# Nanobody substitutions against a bacterial DUF4143 domain-containing protein

The target is a bacterial DUF4143 domain-containing protein.

Target sequence: MVNFILENAEGKVVGIEVKASSTVTGRDFKGLHALSEAIGKRFHRGIVLYTGTENIPFGKYLHALPVSYLWTYGTKKQNRK

Starting nanobody (VHH), numbered sequentially along the chain: QVQLQESGGGLVQPGGSLRLSCTASESRLGIFNIGWYRQISGKERELVARIITVFNKIDYSDSVKGRFTITRDNTKNTVYLQMNSLKRGDTAVYYCNALEFADGEFDDIWGQGTQVTVSS

Modelled complex:
Amino acid sequence: MVNFILENAEGKVVGIEVKASSTVTGRDFKGLHALSEAIGKRFHRGIVLYTGTENIPFGKYLHALPVSYLWTYGTKKQNRK
Amino acid sequence: QVQLQESGGGLVQPGGSLRLSCTASESRLGIFNIGWYRQISGKERELVARIITVFNKIDYSDSVKGRFTITRDNTKNTVYLQMNSLKRGDTAVYYCNALEFADGEFDDIWGQGTQVTVSS
Repeated sequence: MVNFILENAEGKVVGIEVKASSTVTGRDFKGLHALSEAIGKRFHRGIVLYTGTENIPFGKYLHALPVSYLWTYGTKKQNRK
Repeated sequence: QVQLQESGGGLVQPGGSLRLSCTASESRLGIFNIGWYRQISGKERELVARIITVFNKIDYSDSVKGRFTITRDNTKNTVYLQMNSLKRGDTAVYYCNALEFADGEFDDIWGQGTQVTVSS
């Protein structure tokens, strides 16, 4: 089940699922595969946001990403003073 | 990788208002966060406001709540910071920031900064 869609003016799509677990498998991408199959060339990439700590590829256009990055990134890159 | 273009900074009197703009140069498909940080002279860069785009959630720092408002115009790939009731302590360089996912990695993307000076 794809929880969120990002779409641009050209109709390209990023599909996003959210999983409340620190582990992911290929099964967690089933909904993103279904979306990709349904919309074909409009599919740009699929992402599972999860509670783990690693960025894990599950294919060229499919990744599992830490959901915490949405709040914590940026604040740790202030190296210019 | 997306590029961010900032505008709208300047000199304003205490109690005045400014609106900052930040326009993304490319498709926004990979932008997961967008917002504003500021650097007050002699201090570390700090969060002002951000939109977590996936969840449509907005965070403000306590120092600006009630005075600053962040908004988006998806049709223009632009985010705005409306700054009202400006105080001398708001004087800083304001930076647009985006969290972009590209090429298998999250990247922290920064604009060049725009100076806001609150002085009478």

All structures and effects on binding are computed, and none has been tested experimentally.

## 1. F32V

F32V leaves predicted binding essentially unchanged, so the starting design remains the parent, the best design so far. In CDR1, Phe32 contacts target Ile16, Ile47 and Leu70, whereas valine reaches only Leu70. Small gains and losses elsewhere accompany the substitution, and the aromatic ring appears dispensable.

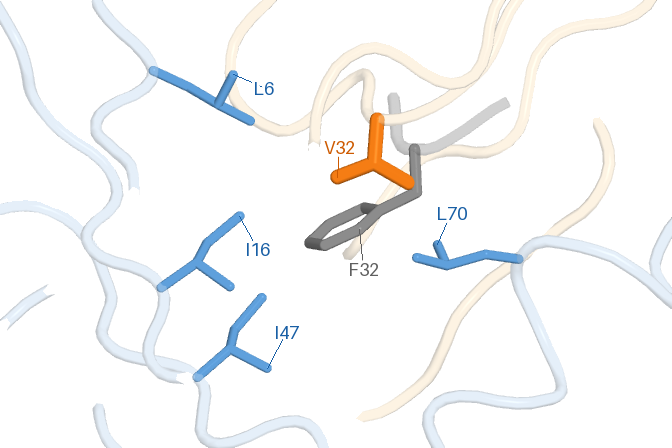
F32V with target Leu6, Ile16, Ile47 and Leu70; close-ups show old side chains in gray, new ones in orange and target residues in blue. Each close-up shows one of several predicted models, with close polar atoms joined by dashes; the discussion ignores those that don't recur across predictions.

## 2. R50E + D107T

R50E + D107T scores below the parent and is discarded. CDR2 Arg50 lies against target Trp71 and hydrogen-bonds to its backbone, while CDR3 Asp107 only grazes target Tyr73. The variant cannot be placed reliably. Shortening position 50 and reversing its charge is a plausible cause, though untested alone.

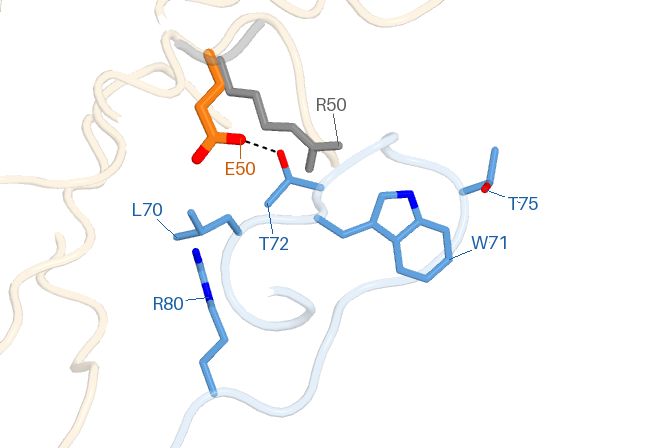
R50E with target Leu70, Trp71 and Thr72.

## 3. N33T + G104S

Predicted binding is about the same with N33T + G104S, and the parent stays. In CDR1, Thr33 touches target Leu70 but lacks the hydrogen bond Asn33 makes to its backbone. In CDR3, Ser104 trades the glycine's backbone bond to target Asn55 for packing and a hydrogen bond with target His63. These changes may offset each other.

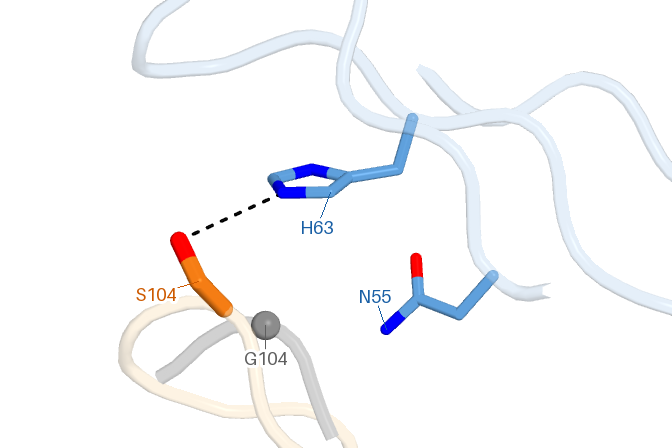
G104S with target Asn55 and His63.

## 4. N97W

The N97W design is expected to be a stronger binder and becomes the parent. Asn97, at the base of CDR3, has no persistent target contact, whereas tryptophan reaches target Tyr73 and Gly74. The large ring probably buries additional surface, outweighing the loss of a backbone hydrogen bond from binder Phe106 to that tyrosine.

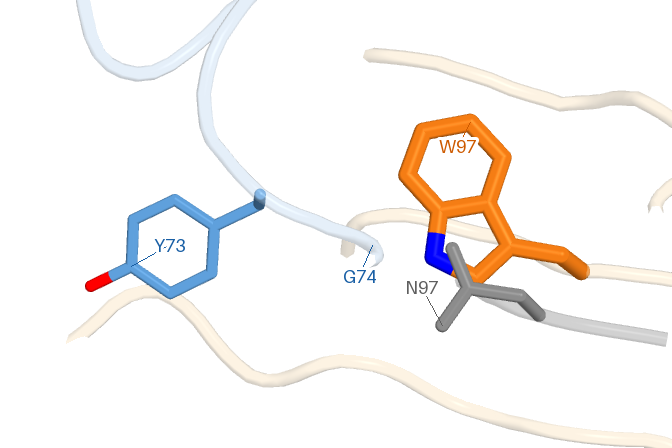
N97W with target Tyr73 and Gly74.

## 5. F32Y + F101Y

With F32Y + F101Y, predicted binding is greatly reduced, and the design is dropped. In the parent, Phe32 meets target Leu6, Ile16, Ile47 and Leu70, and CDR3 Phe101 meets target Arg45, Ile47, His63 and Leu65. No dependable pose emerges for the variant. Either added hydroxyl could be costly to bury in these largely nonpolar surroundings.

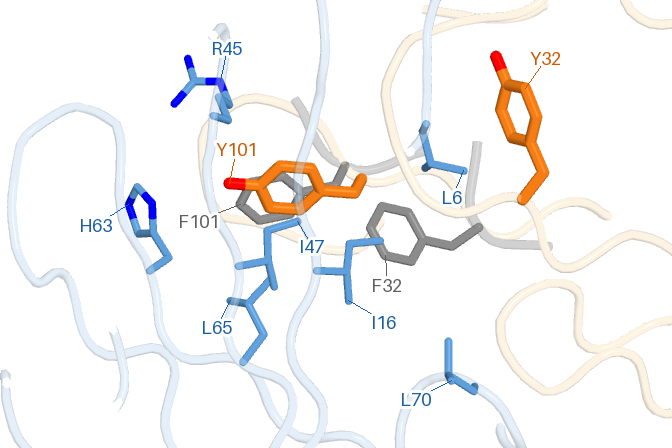
F32Y + F101Y with target Ile16, Arg45, Ile47, His63, Leu65 and Leu70.

## 6. L29G + G30R

L29G + G30R scores far below the parent, which is retained. CDR1 Leu29 covers target Leu6, Glu7, Asn8, Lys12, Val14 and His44, while its neighbour Gly30 makes no lasting contact. The variant's placement is uncertain. Removing the leucine probably forfeits that packing, although arginine could also distort the loop.

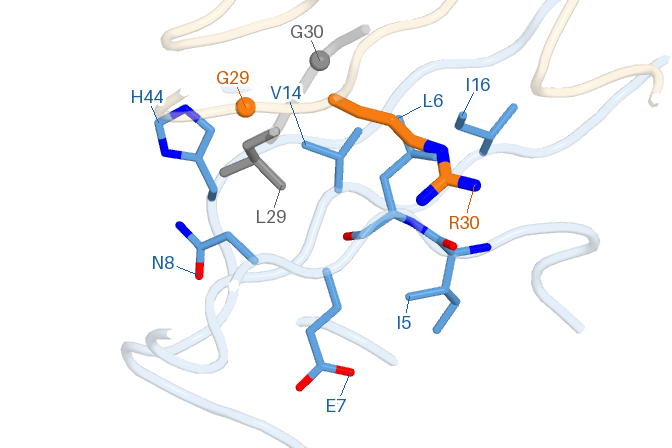
L29G + G30R, laid onto the parent's pose, with target Leu6, Glu7, Asn8, Val14 and His44.

## 7. R50I + I52V

Predicted binding is weaker for R50I + I52V, and neither substitution is kept. Both original CDR2 side chains contact target Trp71, and Ile52 also meets target Leu70. Shorter replacements may cover this patch less well, but the variant has no reliable pose to confirm it.

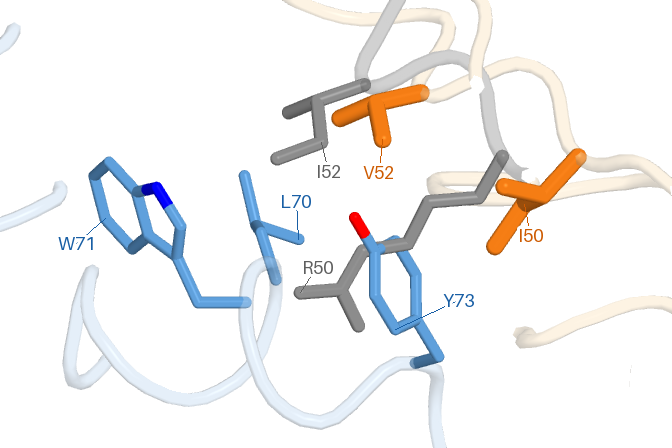
R50I + I52V with target Leu70, Trp71 and Tyr73.

## 8. V54I + G104L

The modelled interface deteriorates with V54I + G104L, so the parent stands. In CDR2, Ile54 keeps the valine's contacts with target Phe4 and Ile16 and adds Leu70. Leu104 preserves the backbone bond to target Asn55 and adds packing against His63. Apart from binder Leu29 losing target Lys12, the contacts offer no explanation for the decline.

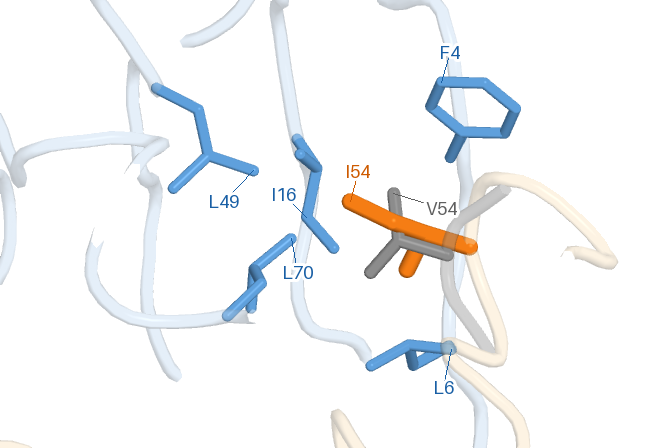
V54I with target Phe4, Ile16 and Leu70.

## 9. R28E + T53R

R28E + T53R greatly improves predicted binding, and both substitutions enter the parent. CDR1 position 28 has no steady contact before or after. In CDR2, Arg53 reaches target Leu6, which threonine does not, and binder Val54 gains target Leu49. The arginine's aliphatic stem may extend the hydrophobic contact, but these modest additions neither fully explain the gain nor separate the substitutions.

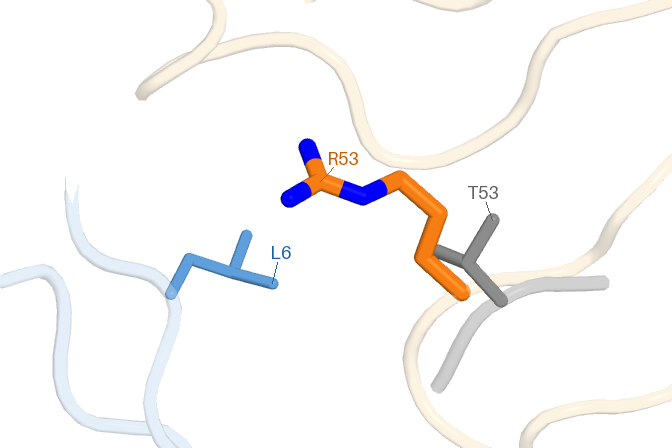
T53R with target Leu6.

## 10. R53K + L99I

The R53K + L99I design is expected to be a much weaker binder and is set aside. Lys53 only brushes target Leu6. CDR3 Leu99 rests against target Leu70 and Tyr73, whereas isoleucine makes only marginal contacts nearby. Binder Asp59 also loses its hydrogen bond to target Trp71, and binder Asp108 its contact with Tyr73. Charge and hydrophobicity are conserved, suggesting that shape matters at one or both positions.

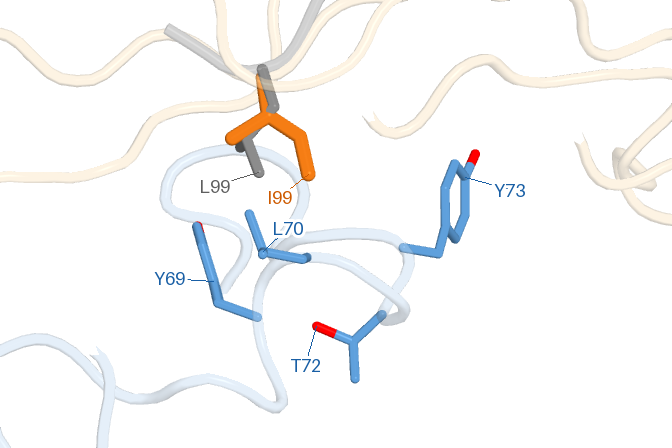
L99I with target Tyr69, Leu70, Thr72 and Tyr73.

## 11. F32W + L99A

For F32W + L99A, predicted binding is sharply reduced, and the parent is kept. Trp32 retains the phenylalanine's contacts and adds target Leu49, but Ala99 loses target Leu70 and scarcely reaches Tyr73. Binder Phe55 also loses target Val18. A gap at position 99 would fit the preceding design, though crowding by tryptophan remains possible.

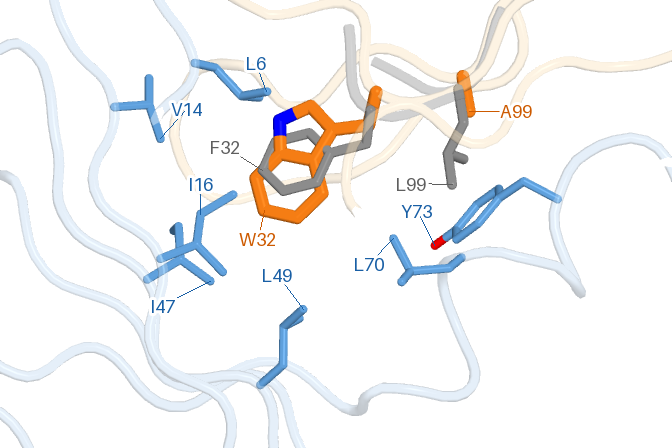
F32W + L99A with target Leu6, Ile16, Ile47, Leu49, Leu70 and Tyr73.

## 12. S27R + E105K

S27R + E105K scores level with the parent and is not adopted. Before and after, CDR1 position 27 only skims target Asn8, and CDR3 position 105 only skims target Asn55. These peripheral sites probably leave the new positive charges in solvent.

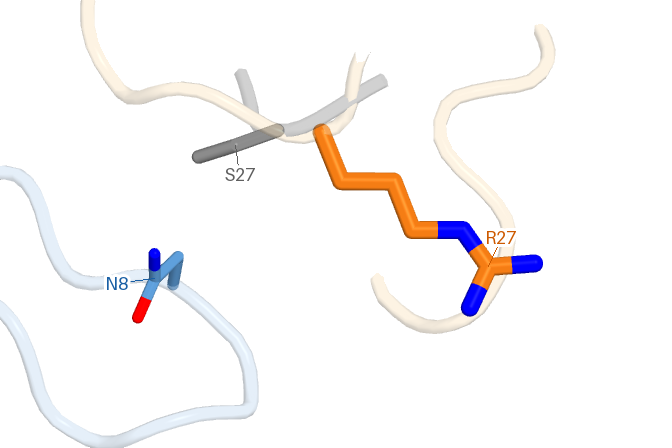
S27R with target Asn8.

## 13. F55W

F55W weakens predicted binding and is not carried forward. CDR2 Phe55 sits among target Val18, Val67, Leu70 and Trp71. Tryptophan exchanges Val18 for target Phe4, and the bond from binder Asp59 to Trp71 disappears. The larger ring may fit this hydrophobic site less closely.

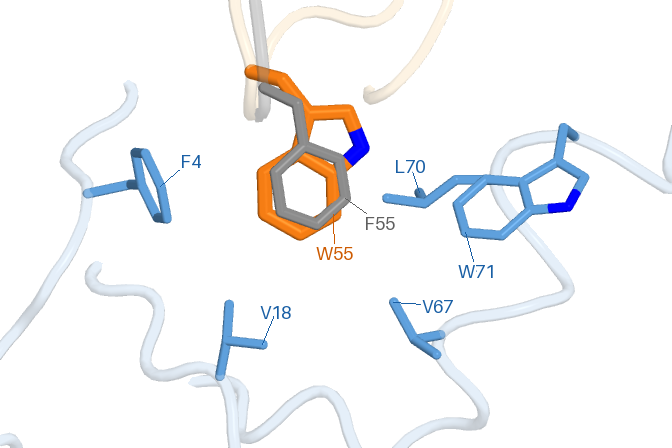
F55W with target Phe4, Val18, Val67, Leu70 and Trp71.

## 14. W97N + F106L

The modelled interface deteriorates under W97N + F106L, leaving the parent in place. Restored Asn97 loses target Tyr73 and hardly reaches Gly74. In CDR3, Leu106 keeps target Tyr69 and Tyr73 but loses the phenylalanine's contact with Leu65. Undoing the gain from design 4 could suffice, so the leucine's effect is unresolved.

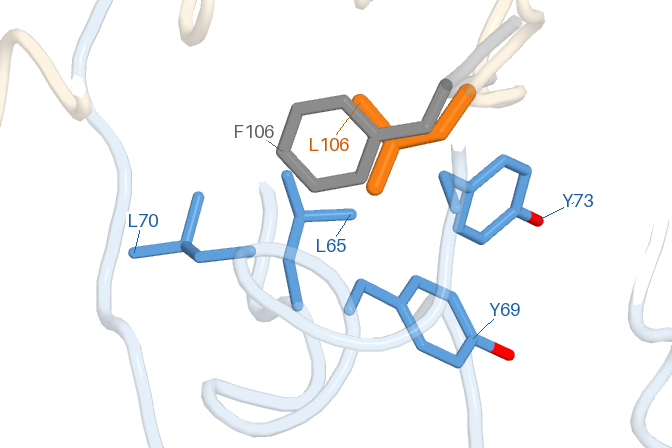
F106L with target Leu65, Tyr69 and Tyr73.

## 15. F55Q

With F55Q, predicted binding is far weaker, and the substitution is discarded. A polar amide replaces the ring that contacts target Val18, Val67, Leu70 and Trp71, and the complex can no longer be modelled with confidence. This suggests that Phe55 is a hydrophobic anchor.

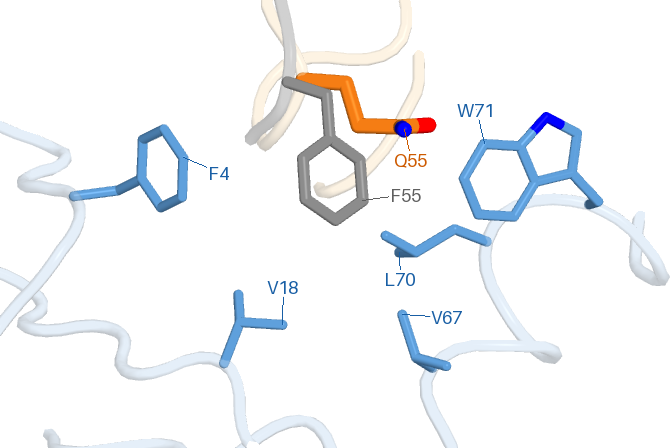
F55Q, laid onto the parent's pose, with target Val18, Val67, Leu70 and Trp71.

## 16. R50I

R50I alone scores below the parent and is dropped. Isoleucine gives up both the packing and the backbone hydrogen bond with target Trp71, contacting target Tyr73 instead. Binder Leu47 and Ile52 also gain Tyr73, while binder Leu99 loses it. As designs 2 and 7 also suggest, this position seems to need arginine's reach toward Trp71.

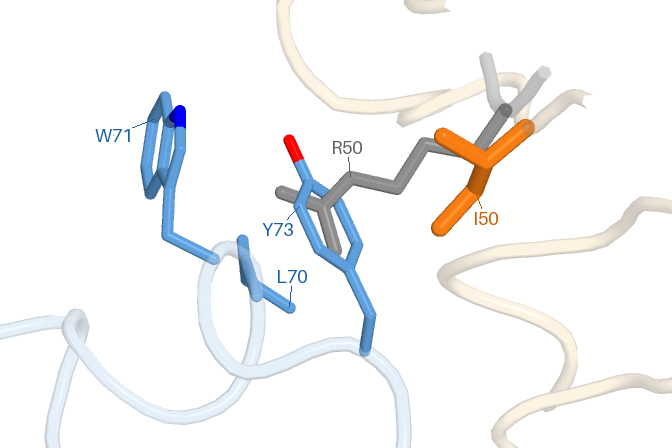
R50I with target Leu70, Trp71 and Tyr73.

## 17. F55E + G104D

The F55E + G104D design is expected to be a far weaker binder, and the parent remains. Of the phenylalanine's target partners, Glu55 keeps only Trp71. Asp104 retains the backbone bond to target Asn55 and adds packing and a hydrogen bond with His63. Given F55Q, a charge in the hydrophobic site is the likelier cause.

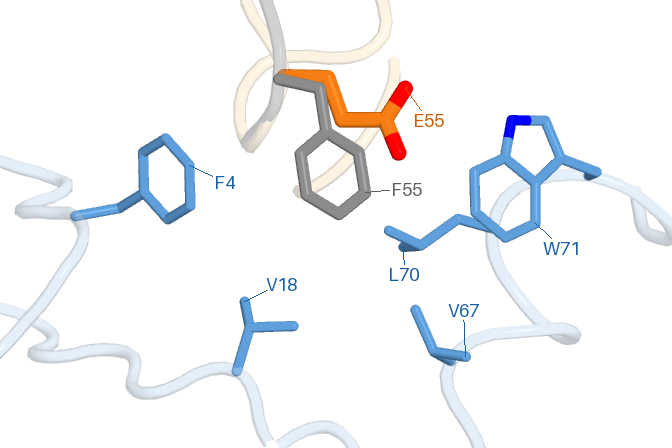
F55E with target Phe4, Val18, Val67, Leu70 and Trp71.

## 18. N33G

N33G greatly reduces predicted binding and is not retained. Glycine removes the side chain that hydrogen-bonds to the backbone of target Leu70, and no reliable pose results. Threonine lacks that bond in design 3 without a net penalty, so lost bulk or a more flexible CDR1 may matter more than the bond itself.

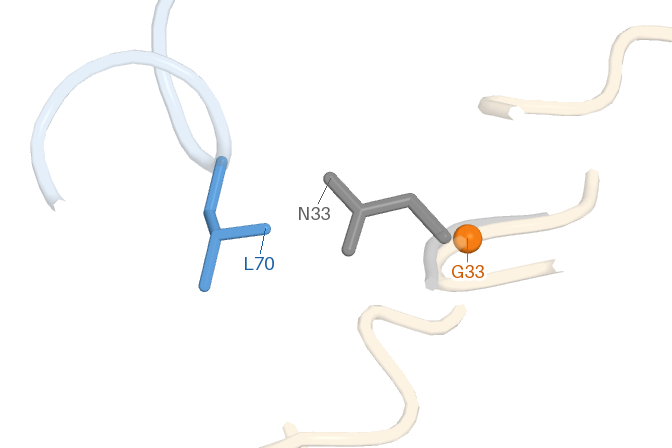
N33G with target Leu70.

## 19. L29I + F106M

Predicted binding is improved by L29I + F106M, and both substitutions are kept. Ile29 retains the leucine's contacts with target Glu7, Asn8, Lys12, Val13, Val14 and His44. Met106 loses target Leu65, keeps Tyr69 and Tyr73, and restores the backbone hydrogen bond to Tyr73. Methionine's flexibility may allow that bond, although neither substitution is tested alone.

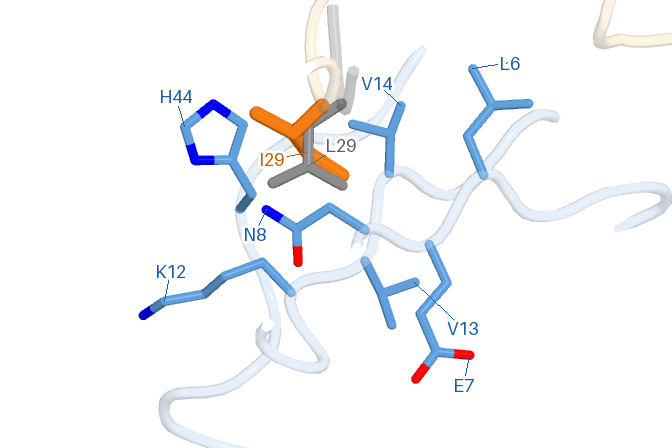
L29I with target Glu7, Asn8, Lys12, Val13, Val14 and His44.

## Final design and target preferences

Design 19 is the best overall, carrying R28E + L29I + T53R + N97W + F106M. It scores far above the starting nanobody, and its interface is modelled with confidence.

Final sequence: QVQLQESGGGLVQPGGSLRLSCTASESEIGIFNIGWYRQISGKERELVARIIRVFNKIDYSDSVKGRFTITRDNTKNTVYLQMNSLKRGDTAVYYCWALEFADGEMDDIWGQGTQVTVSS

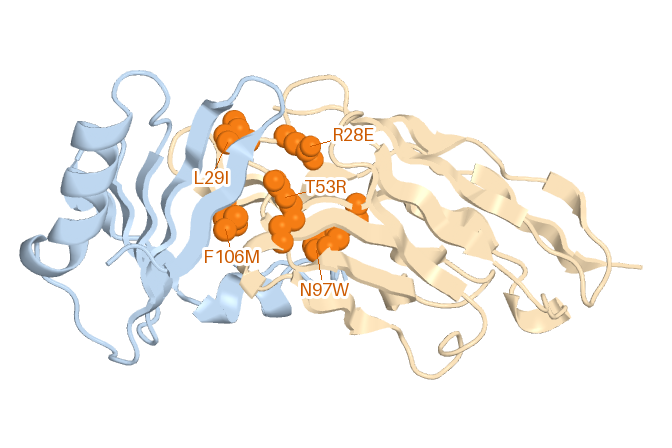
The final complex, with the target in pale blue, the binder in pale orange and side chains that differ from the start as orange spheres.

The predictions favor close hydrophobic coverage of the target's strands and its Val67 to Gly74 segment. Single substitutions support binder Phe55 in the site around target Val67, Leu70 and Trp71, binder Arg50 against Trp71, and binder Trp97 over Tyr73 and Gly74. Binder position 33 appears to need a side chain, such as asparagine or threonine, beside target Leu70.

Paired substitutions give less certain support for a branched aliphatic residue at binder position 29, leucine at 99, phenylalanine at 101 and methionine at 106, and for Glu28 together with Arg53. Binder position 32 accepts phenylalanine or valine, while 27 and 105 tolerate positive charge.

The models argue against polar, charged or larger residues at binder position 55, replacement of Arg50 and glycine at 33. More tentatively, they disfavor glycine at 29, changes to Leu99, and added hydroxyls at 32 and 101.